User: The target is proteasome assembly chaperone 3 from leotiomyceta: MASAIQGHGSSSTPIEVSFPLPKAPQTNIHMQLRNNGTSLLLFLTTTTPESASSTPLGSFVYSMPNKSSPSNPYSTPLYTHSANLDFTTRLSKVLARKMNKPVYVGNSISFASAGMGGTVEEEMEGFRRIVEVVTGLAEKDKELANQ
The starting nanobody, numbered sequentially along its chain: EVQLLESGGGLVQAGDSLRLSCAASGRTFSINSMGWFRQAPGKEREFVAAIQFKYELMYYADSVKGRFTISRDNAKNTVYLQMNSLKPEDTAIYYCAASTSSLLSRLRNPDEYDYWGQGTQVTVSS

Here is the predicted structure of the unmutated complex.
């Protein structure tokens, strides 16, 4: 019973990775990803060498595919922080569509403390990289499940 | 063919820091990730850390999170393992390994690595 918790061929064990922001490489994204088969749970935060403990509380958003209108995933904020709610909502909707499953995204990334203070380019490139990393990790999880 | 050369091992006291280096040479353009493993006497080889090159994704064993940091110098084909707050249980031969795979979830498995170094000894005395 307890032995099944940690992944006998399952992706239930969280994947924890870090990577630098593309336009602010002194700032790392720390990502925890859990794929339980029926849904995806993603947590994101940032640190810099100067500000490891100053990241504000983030937003937590649930999104799911909309079979009637695939370009418009359903989205529901579960906890909101105005500074990053839009980013978190957009990210969760994109991931729900691409992964074709419900997605929870908890996000406390602070672009304001990154690089040039959170420019549009910094946010846009960070968004793109997160999507690329999550989709790449999910493809690896699918390969492991087929073994 | 790729050759890997570890350096930076030695004898230190508990609580000290040490930095390991692994230089890759040869046909390194096909390498997509590198990692560190360790093996204590009488134990199986265990995963320590890995870095995937495309996005510099860094992945750590639970036993070293917060204490060890993997990094890469792109210009030198070298990865580093910064080991802080060392403990006697960190005593082991540390092996550098390289893989043509970028599949991060599989990089804990030594079978995913195509090339291995000869190892460098780290000894942490109490």
């Amino acid at each position: 019973m307890a032995s099944a918790i940690q992944g006998h061929g399952s992706s239930s064990t969280p994947i924890e990775v870090s990577f630098p922001l593309p336009k602010a490489p002194q700032t790392n994204i720390h990502m925890q990803l859990r794929n339980n088969g029926t849904s995806l749970l993603l947590f994101l935060t940032t640190t810099t060498p100067e500000s490891a403990s100053s990241t504000p509380l983030g937003s937590f958003v649930y999104s799911m595919p909309n079979k009637s209108s695939p370009s418009n995933p359903y989205s529901t904020p579960l906890y909101t922080h105005s500074a990053n709610l839009d980013f978190t909502t957009r990210l969760s909707k994109v991931l729900a569509r691409k992964m074709n499953k419900p997605v929870y995204v908890g996000n406390s990334i602070s672009f304001a403390s990154a690089g040039m203070g959170g420019t549009v380019e910094e946010e846009m490139e960070g968004f793109r990289r997160i999507v690329e990393v999550v989709t790449g990790l999910a493809e690896k999880d699918k390969e492991l499940a087929n073994q | 063919e790729v050759q890997l050369l570890e350096s930076g091992g030695g004898l230190v006291q508990a609580g000290d820091s040490l930095r390991l280096s692994c230089a890759a040479s040869g046909r390194t353009f096909s390498i997509n990730s590198m990692g560190w493993f360790r093996q204590a006497p009488g134990k199986e080889r265990e995963f320590v850390a890995a870095i995937q090159f495309k996005y510099e994704l860094m992945y750590y064993a639970d036993s070293v999170k917060g204490r060890f940091t993997i990094s890469r110098d792109n210009a030198k084909n070298t990865v580093y393992l910064q080991m802080n707050s060392l403990k006697p249980e960190d005593t082991a031969i540390y092996y550098c390994a390289a893989s043509t795979s970028s599949l991060l979830s599989r990089l804990r498995n030594p079978d995913e690595y195509d090339y291995w170094g000869q190892g460098t000894q780290v000894t942490v005395s109490s």

Advisor: Every structure and binding outcome here is computed, not measured.

User: The binder's Arg106, in CDR3, rests against the target's Leu144. Does R106K reduce affinity?

Advisor: No, predicted affinity seems steady. Lysine keeps that contact, probably because it offers a similar long, positively charged side chain.

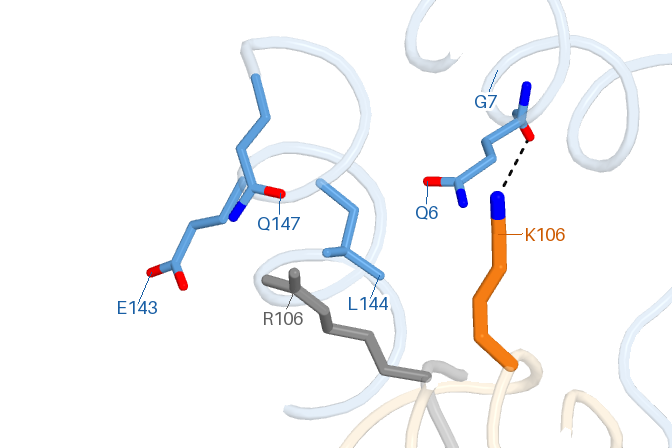
R106K near the target's Glu143 and Leu144, with the old side chain gray, the new one orange and target residues blue. Dashes in these pictures mark polar contacts in a single prediction; the text follows the consensus of the predictions, so the two can differ.

User: The binder's Leu103, also in CDR3, leans on the target's Lys140. Is L103I bad news for binding?

Advisor: No, the prediction is neutral. Isoleucine, equally large and nonpolar, still meets Lys140.

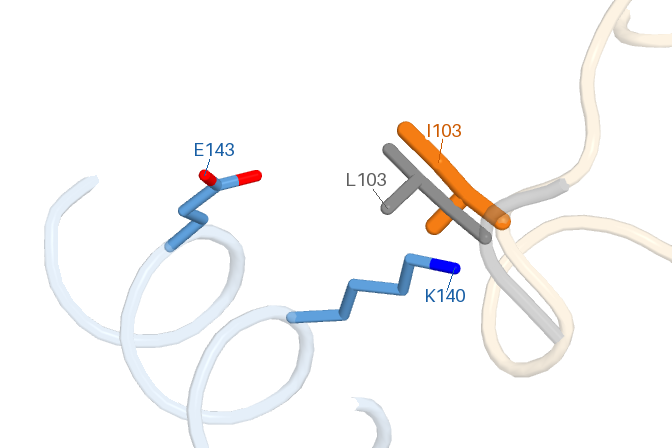
L103I beside the target's Lys140 and Glu143.

User: Can L103M, at that same Lys140 contact, be regarded as beneficial?

Advisor: No, it is predicted to be inconsequential. Methionine lies against the target's Glu143 instead, suggesting a loose fit here. The starting nanobody remains the best design so far.

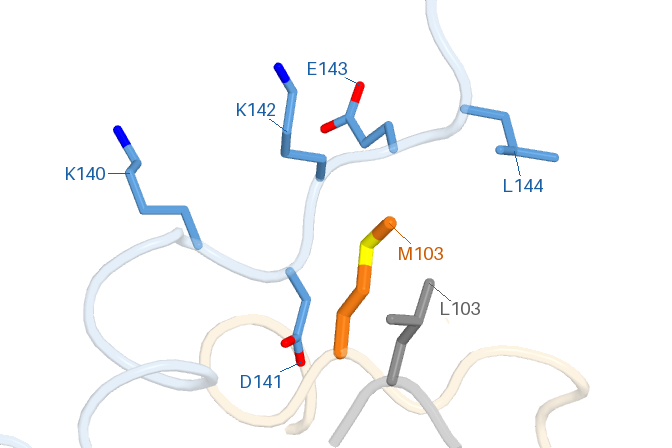
L103M with the target's Lys140 through Leu144.

User: In the binder's CDR3, Ser105 grazes the target's Ile15, Asp141 and Leu144, while Asp114 has no consistent contact. Does S105G/D114N reduce affinity?

Advisor: No, predicted affinity increases, making this the best design so far. Gly105 skims the target's Leu137, and Asn114 makes no lasting contact. The binder's Leu104 gains Gly136 but loses Val17, its Tyr55 loses a hydrogen bond to Glu132, and its Tyr59 leaves Glu16. Glycine may let the loop resettle, but neither mutation can be credited alone.

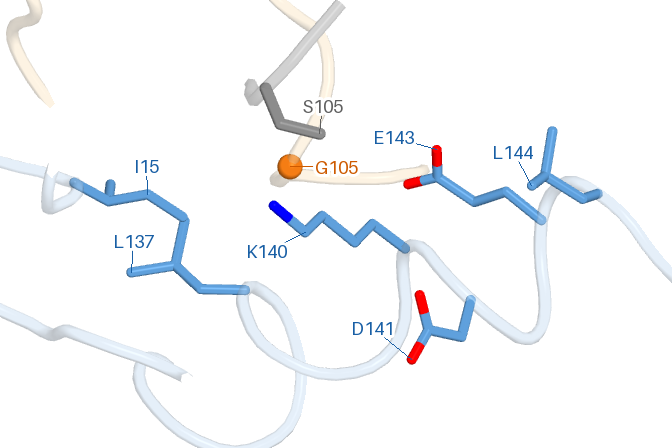
S105G near the target's Ile15, Leu137, Asp141 and Leu144.

User: The binder's Thr100, in CDR3, has no regular contact with the target. Is T100G bad news?

Advisor: Yes, modelled binding suffers, so threonine stays. Glycine makes no contact either, leaving the drop unexplained, though threonine might help hold the loop's shape.

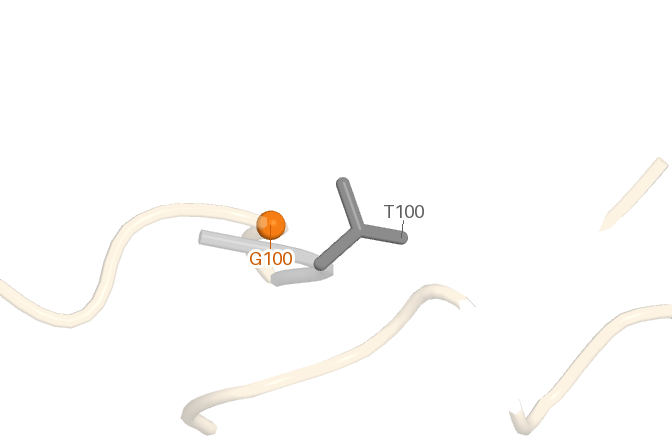
T100G, with no target residue close enough to draw.

User: The binder's Leu57, in CDR2, nestles against the target's Phe19 and Val133. Can L57T be regarded as beneficial?

Advisor: No, it is predicted to be highly detrimental, and the mutant cannot be placed reliably on the target. Shorter, more polar threonine probably covers this hydrophobic patch poorly.

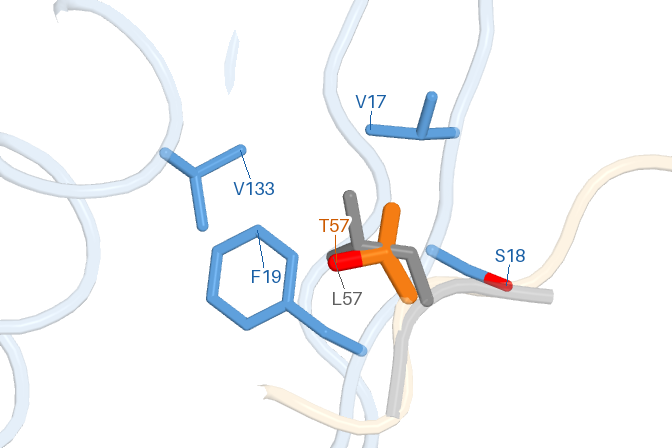
L57T with the target's Val17, Ser18, Phe19 and Val133.

User: The binder's Tyr55, also in CDR2, lies across Arg129, Glu132 and Val133 on a target helix. Does Y55S reduce affinity?

Advisor: Yes, predicted affinity falls sharply, and no dependable binding arrangement emerges. Serine keeps a hydroxyl but is probably too small to cover the helix surface.

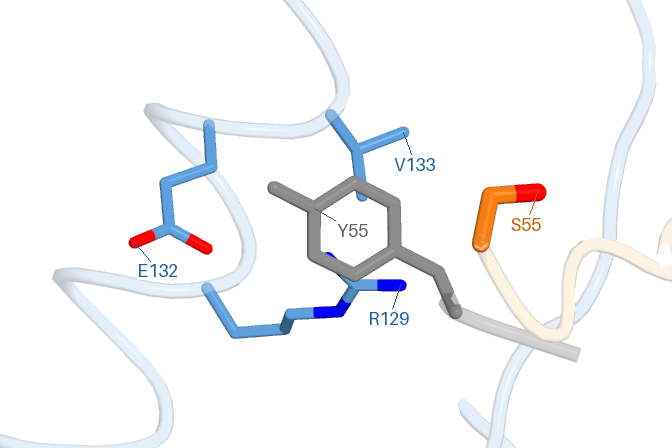
Y55S facing the target's Arg129, Glu132 and Val133.

User: Is Y55M, at the same helix contact, bad news?

Advisor: No, computed binding hardly changes, so tyrosine stays. Methionine touches Glu132 and has a hydrogen bond to Arg129 involving the backbone. Elsewhere, the binder's Leu104 reaches Lys140, and its Arg108 gains a salt bridge and hydrogen bond with Glu16. Its Glu56 leaves Pro20, and its Lys65 loses a salt bridge to Glu16. Bulk seems to matter more at position 55 than an aromatic ring.

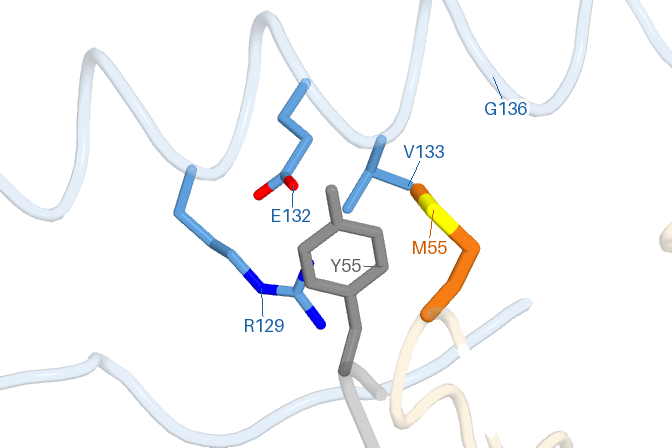
Y55M with the target's Arg129, Glu132, Val133 and Gly136.

User: The binder's Leu104, in CDR3, sits on the target's Gly136 and Leu137. Can L104Q be regarded as beneficial?

Advisor: No, it makes little predicted difference and is not kept. Glutamine holds both contacts, and the binder's Tyr55 regains its hydrogen bond to Glu132. This spot apparently accepts a polar side chain of similar size.

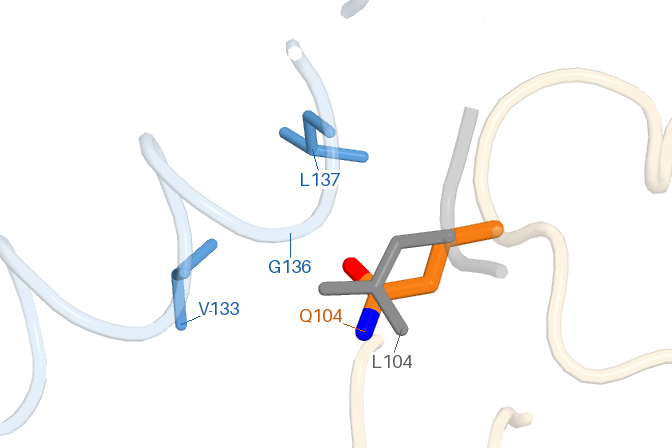
L104Q near the target's Val133, Gly136 and Leu137.

User: The binder's Arg108, in CDR3, only brushes the target's Glu16. Does R108Y reduce affinity?

Advisor: No, predicted affinity rises, and R108Y joins S105G/D114N in the best design so far. Tyrosine also just grazes Glu16, so the contacts do not explain the gain.

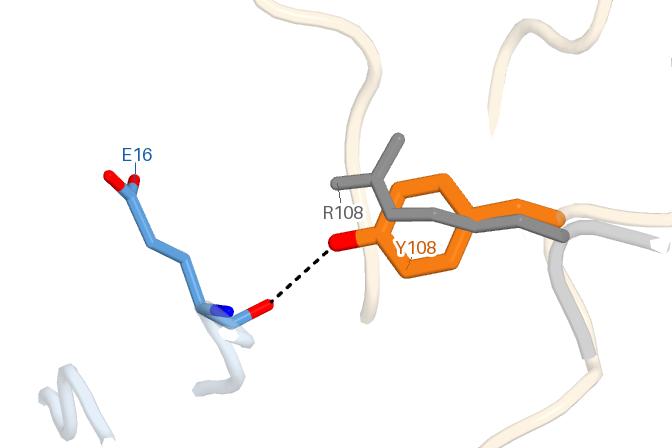
R108Y beside the target's Glu16.

User: Is L57P bad news, at the binder leucine that meets the target's Phe19 and Val133?

Advisor: Yes, modelled binding suffers badly, with no trustworthy placement on the target. Like threonine, proline lacks leucine's reach. It might also distort the backbone beside the binder's Met58, which hydrogen-bonds to the target's Ser18.

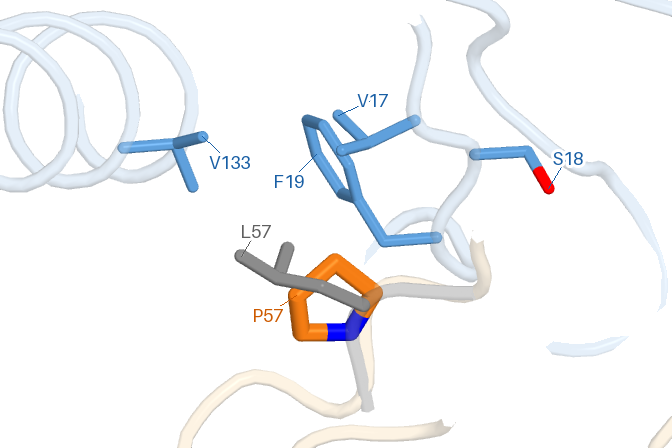
L57P overlaid on the earlier design's pose, with the target's Val17, Ser18, Phe19 and Val133.

User: The binder's Ser33, in CDR1, makes no lasting contact with the target. Can S33G be regarded as beneficial?

Advisor: Yes, it is predicted to help, and it enters the best design so far. Glycine has no consistent contact either, so the effect is presumably indirect, perhaps through how the loops settle.

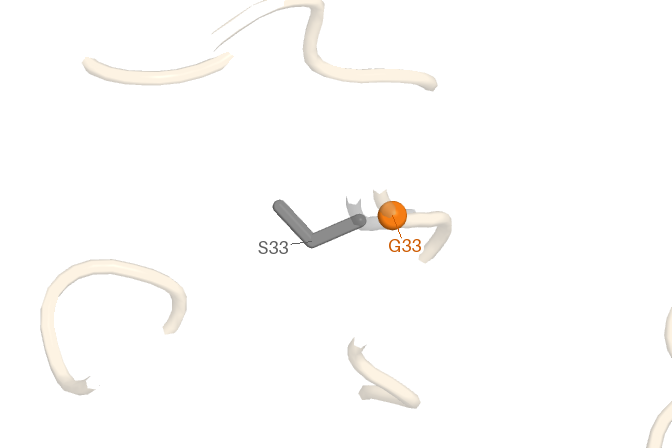
S33G, with no target residue near enough to show.

User: The binder's Leu103 now rests on the target's Glu143. Does L103R reduce affinity?

Advisor: No, predicted affinity holds level, and leucine stays. Arginine finds no stable partner despite the acidic residues nearby, and the binder's Arg106 loses a contact with Lys140. Position 103 seems to contribute little.

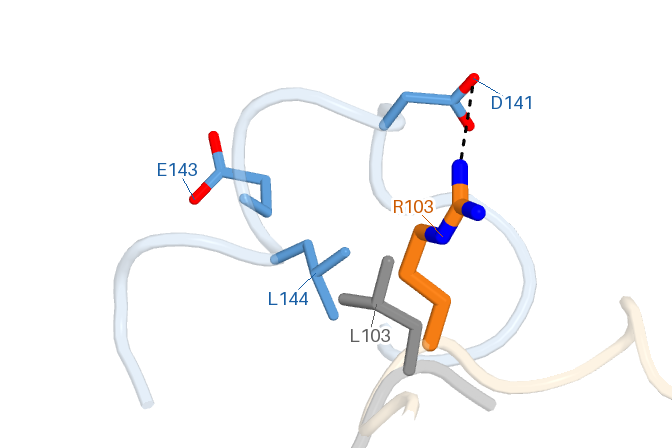
L103R near the target's Asp141, Glu143 and Leu144.

User: Besides Leu103 touching Glu143, the binder's Gly105 skims the target's Leu137 and Lys140. Is L103I/G105L bad news?

Advisor: Yes, predicted binding drops steeply. Leu105 presses against Lys140, while Ile103 has no regular contact. The binder's Arg106 loses Lys140 and its salt bridge to Glu143, and its Tyr108 loses a hydrogen bond it had gained to Glu16's backbone. L103I was neutral in the starting design, so crowding by Leu105 is plausible, though this mutant does not isolate it.

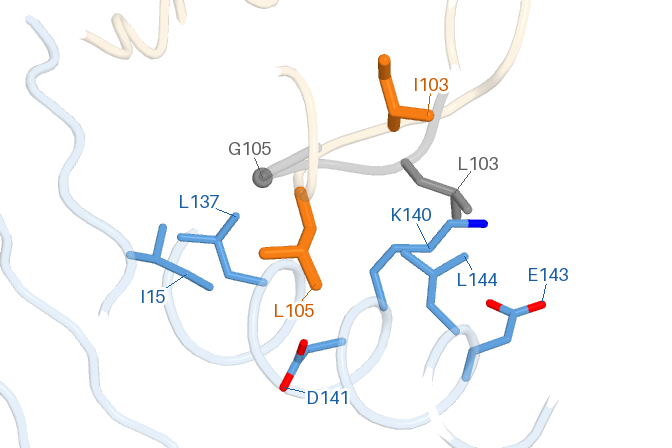
G105L in the L103I/G105L mutant, near the target's Leu137, Lys140 and Glu143.

User: The binder's Gly105 lightly touches Leu137 and Lys140, and its Tyr108 bonds to Glu16's backbone. Can G105N/Y108P be regarded as beneficial?

Advisor: No, the pair is predicted to be inconsequential and is not kept. Asn105 lies against Leu137 and hydrogen-bonds to its backbone, while Pro108 has no lasting contact. The new bond may offset the lost one. The binder's Arg106 again loses Lys140 and Glu143, so those contacts appear dispensable.

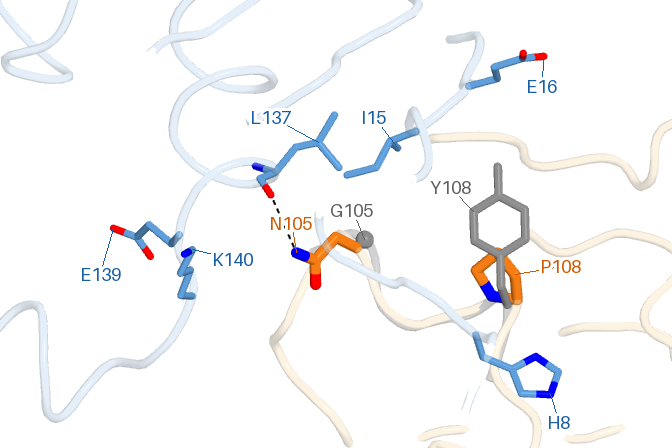
G105N/Y108P with the target's His8, Glu16, Leu137 and Lys140.

User: Which design comes out best overall?

Advisor: The one carrying S33G/S105G/R108Y/D114N, predicted to bind far better than the start, with a confidently modelled interface: EVQLLESGGGLVQAGDSLRLSCAASGRTFSINGMGWFRQAPGKEREFVAAIQFKYELMYYADSVKGRFTISRDNAKNTVYLQMNSLKPEDTAIYYCAASTSSLLGRLYNPDEYNYWGQGTQVTVSS

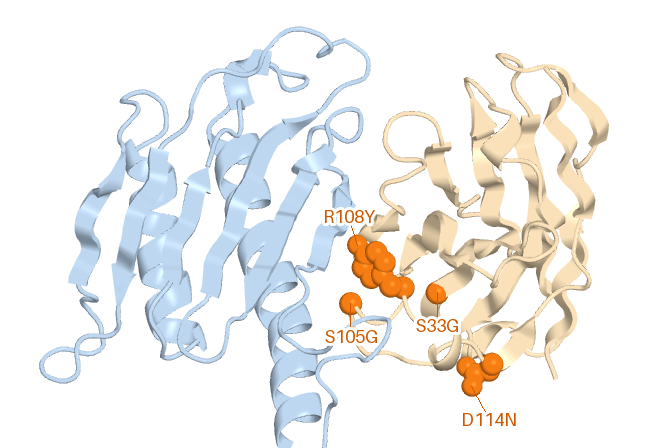
The final complex, with the target pale blue, the binder pale orange and the changed side chains as orange spheres.

User: What does this target want from a binder?

Advisor: The predictions favor a CDR2 anchor: leucine at 57 against the target's Phe19 and Val133, and a large side chain at 55, tyrosine or methionine, on the helix around Glu132. Beside them, the binder's Met58 pairs backbone to backbone with Ser18, and its framework Lys65 forms a salt bridge with Glu16.

CDR3 is more forgiving. Position 104 takes leucine or glutamine against Gly136 and Leu137, 106 takes arginine or lysine, and 103 accepts varied side chains. The models prefer Gly33, Tyr108 and the Gly105/Asn114 pair, although none of these gains comes with a clear explanation in the contacts.

They disfavor serine at 55, threonine or proline at 57, glycine at 100, and leucine at 105, at least alongside Ile103.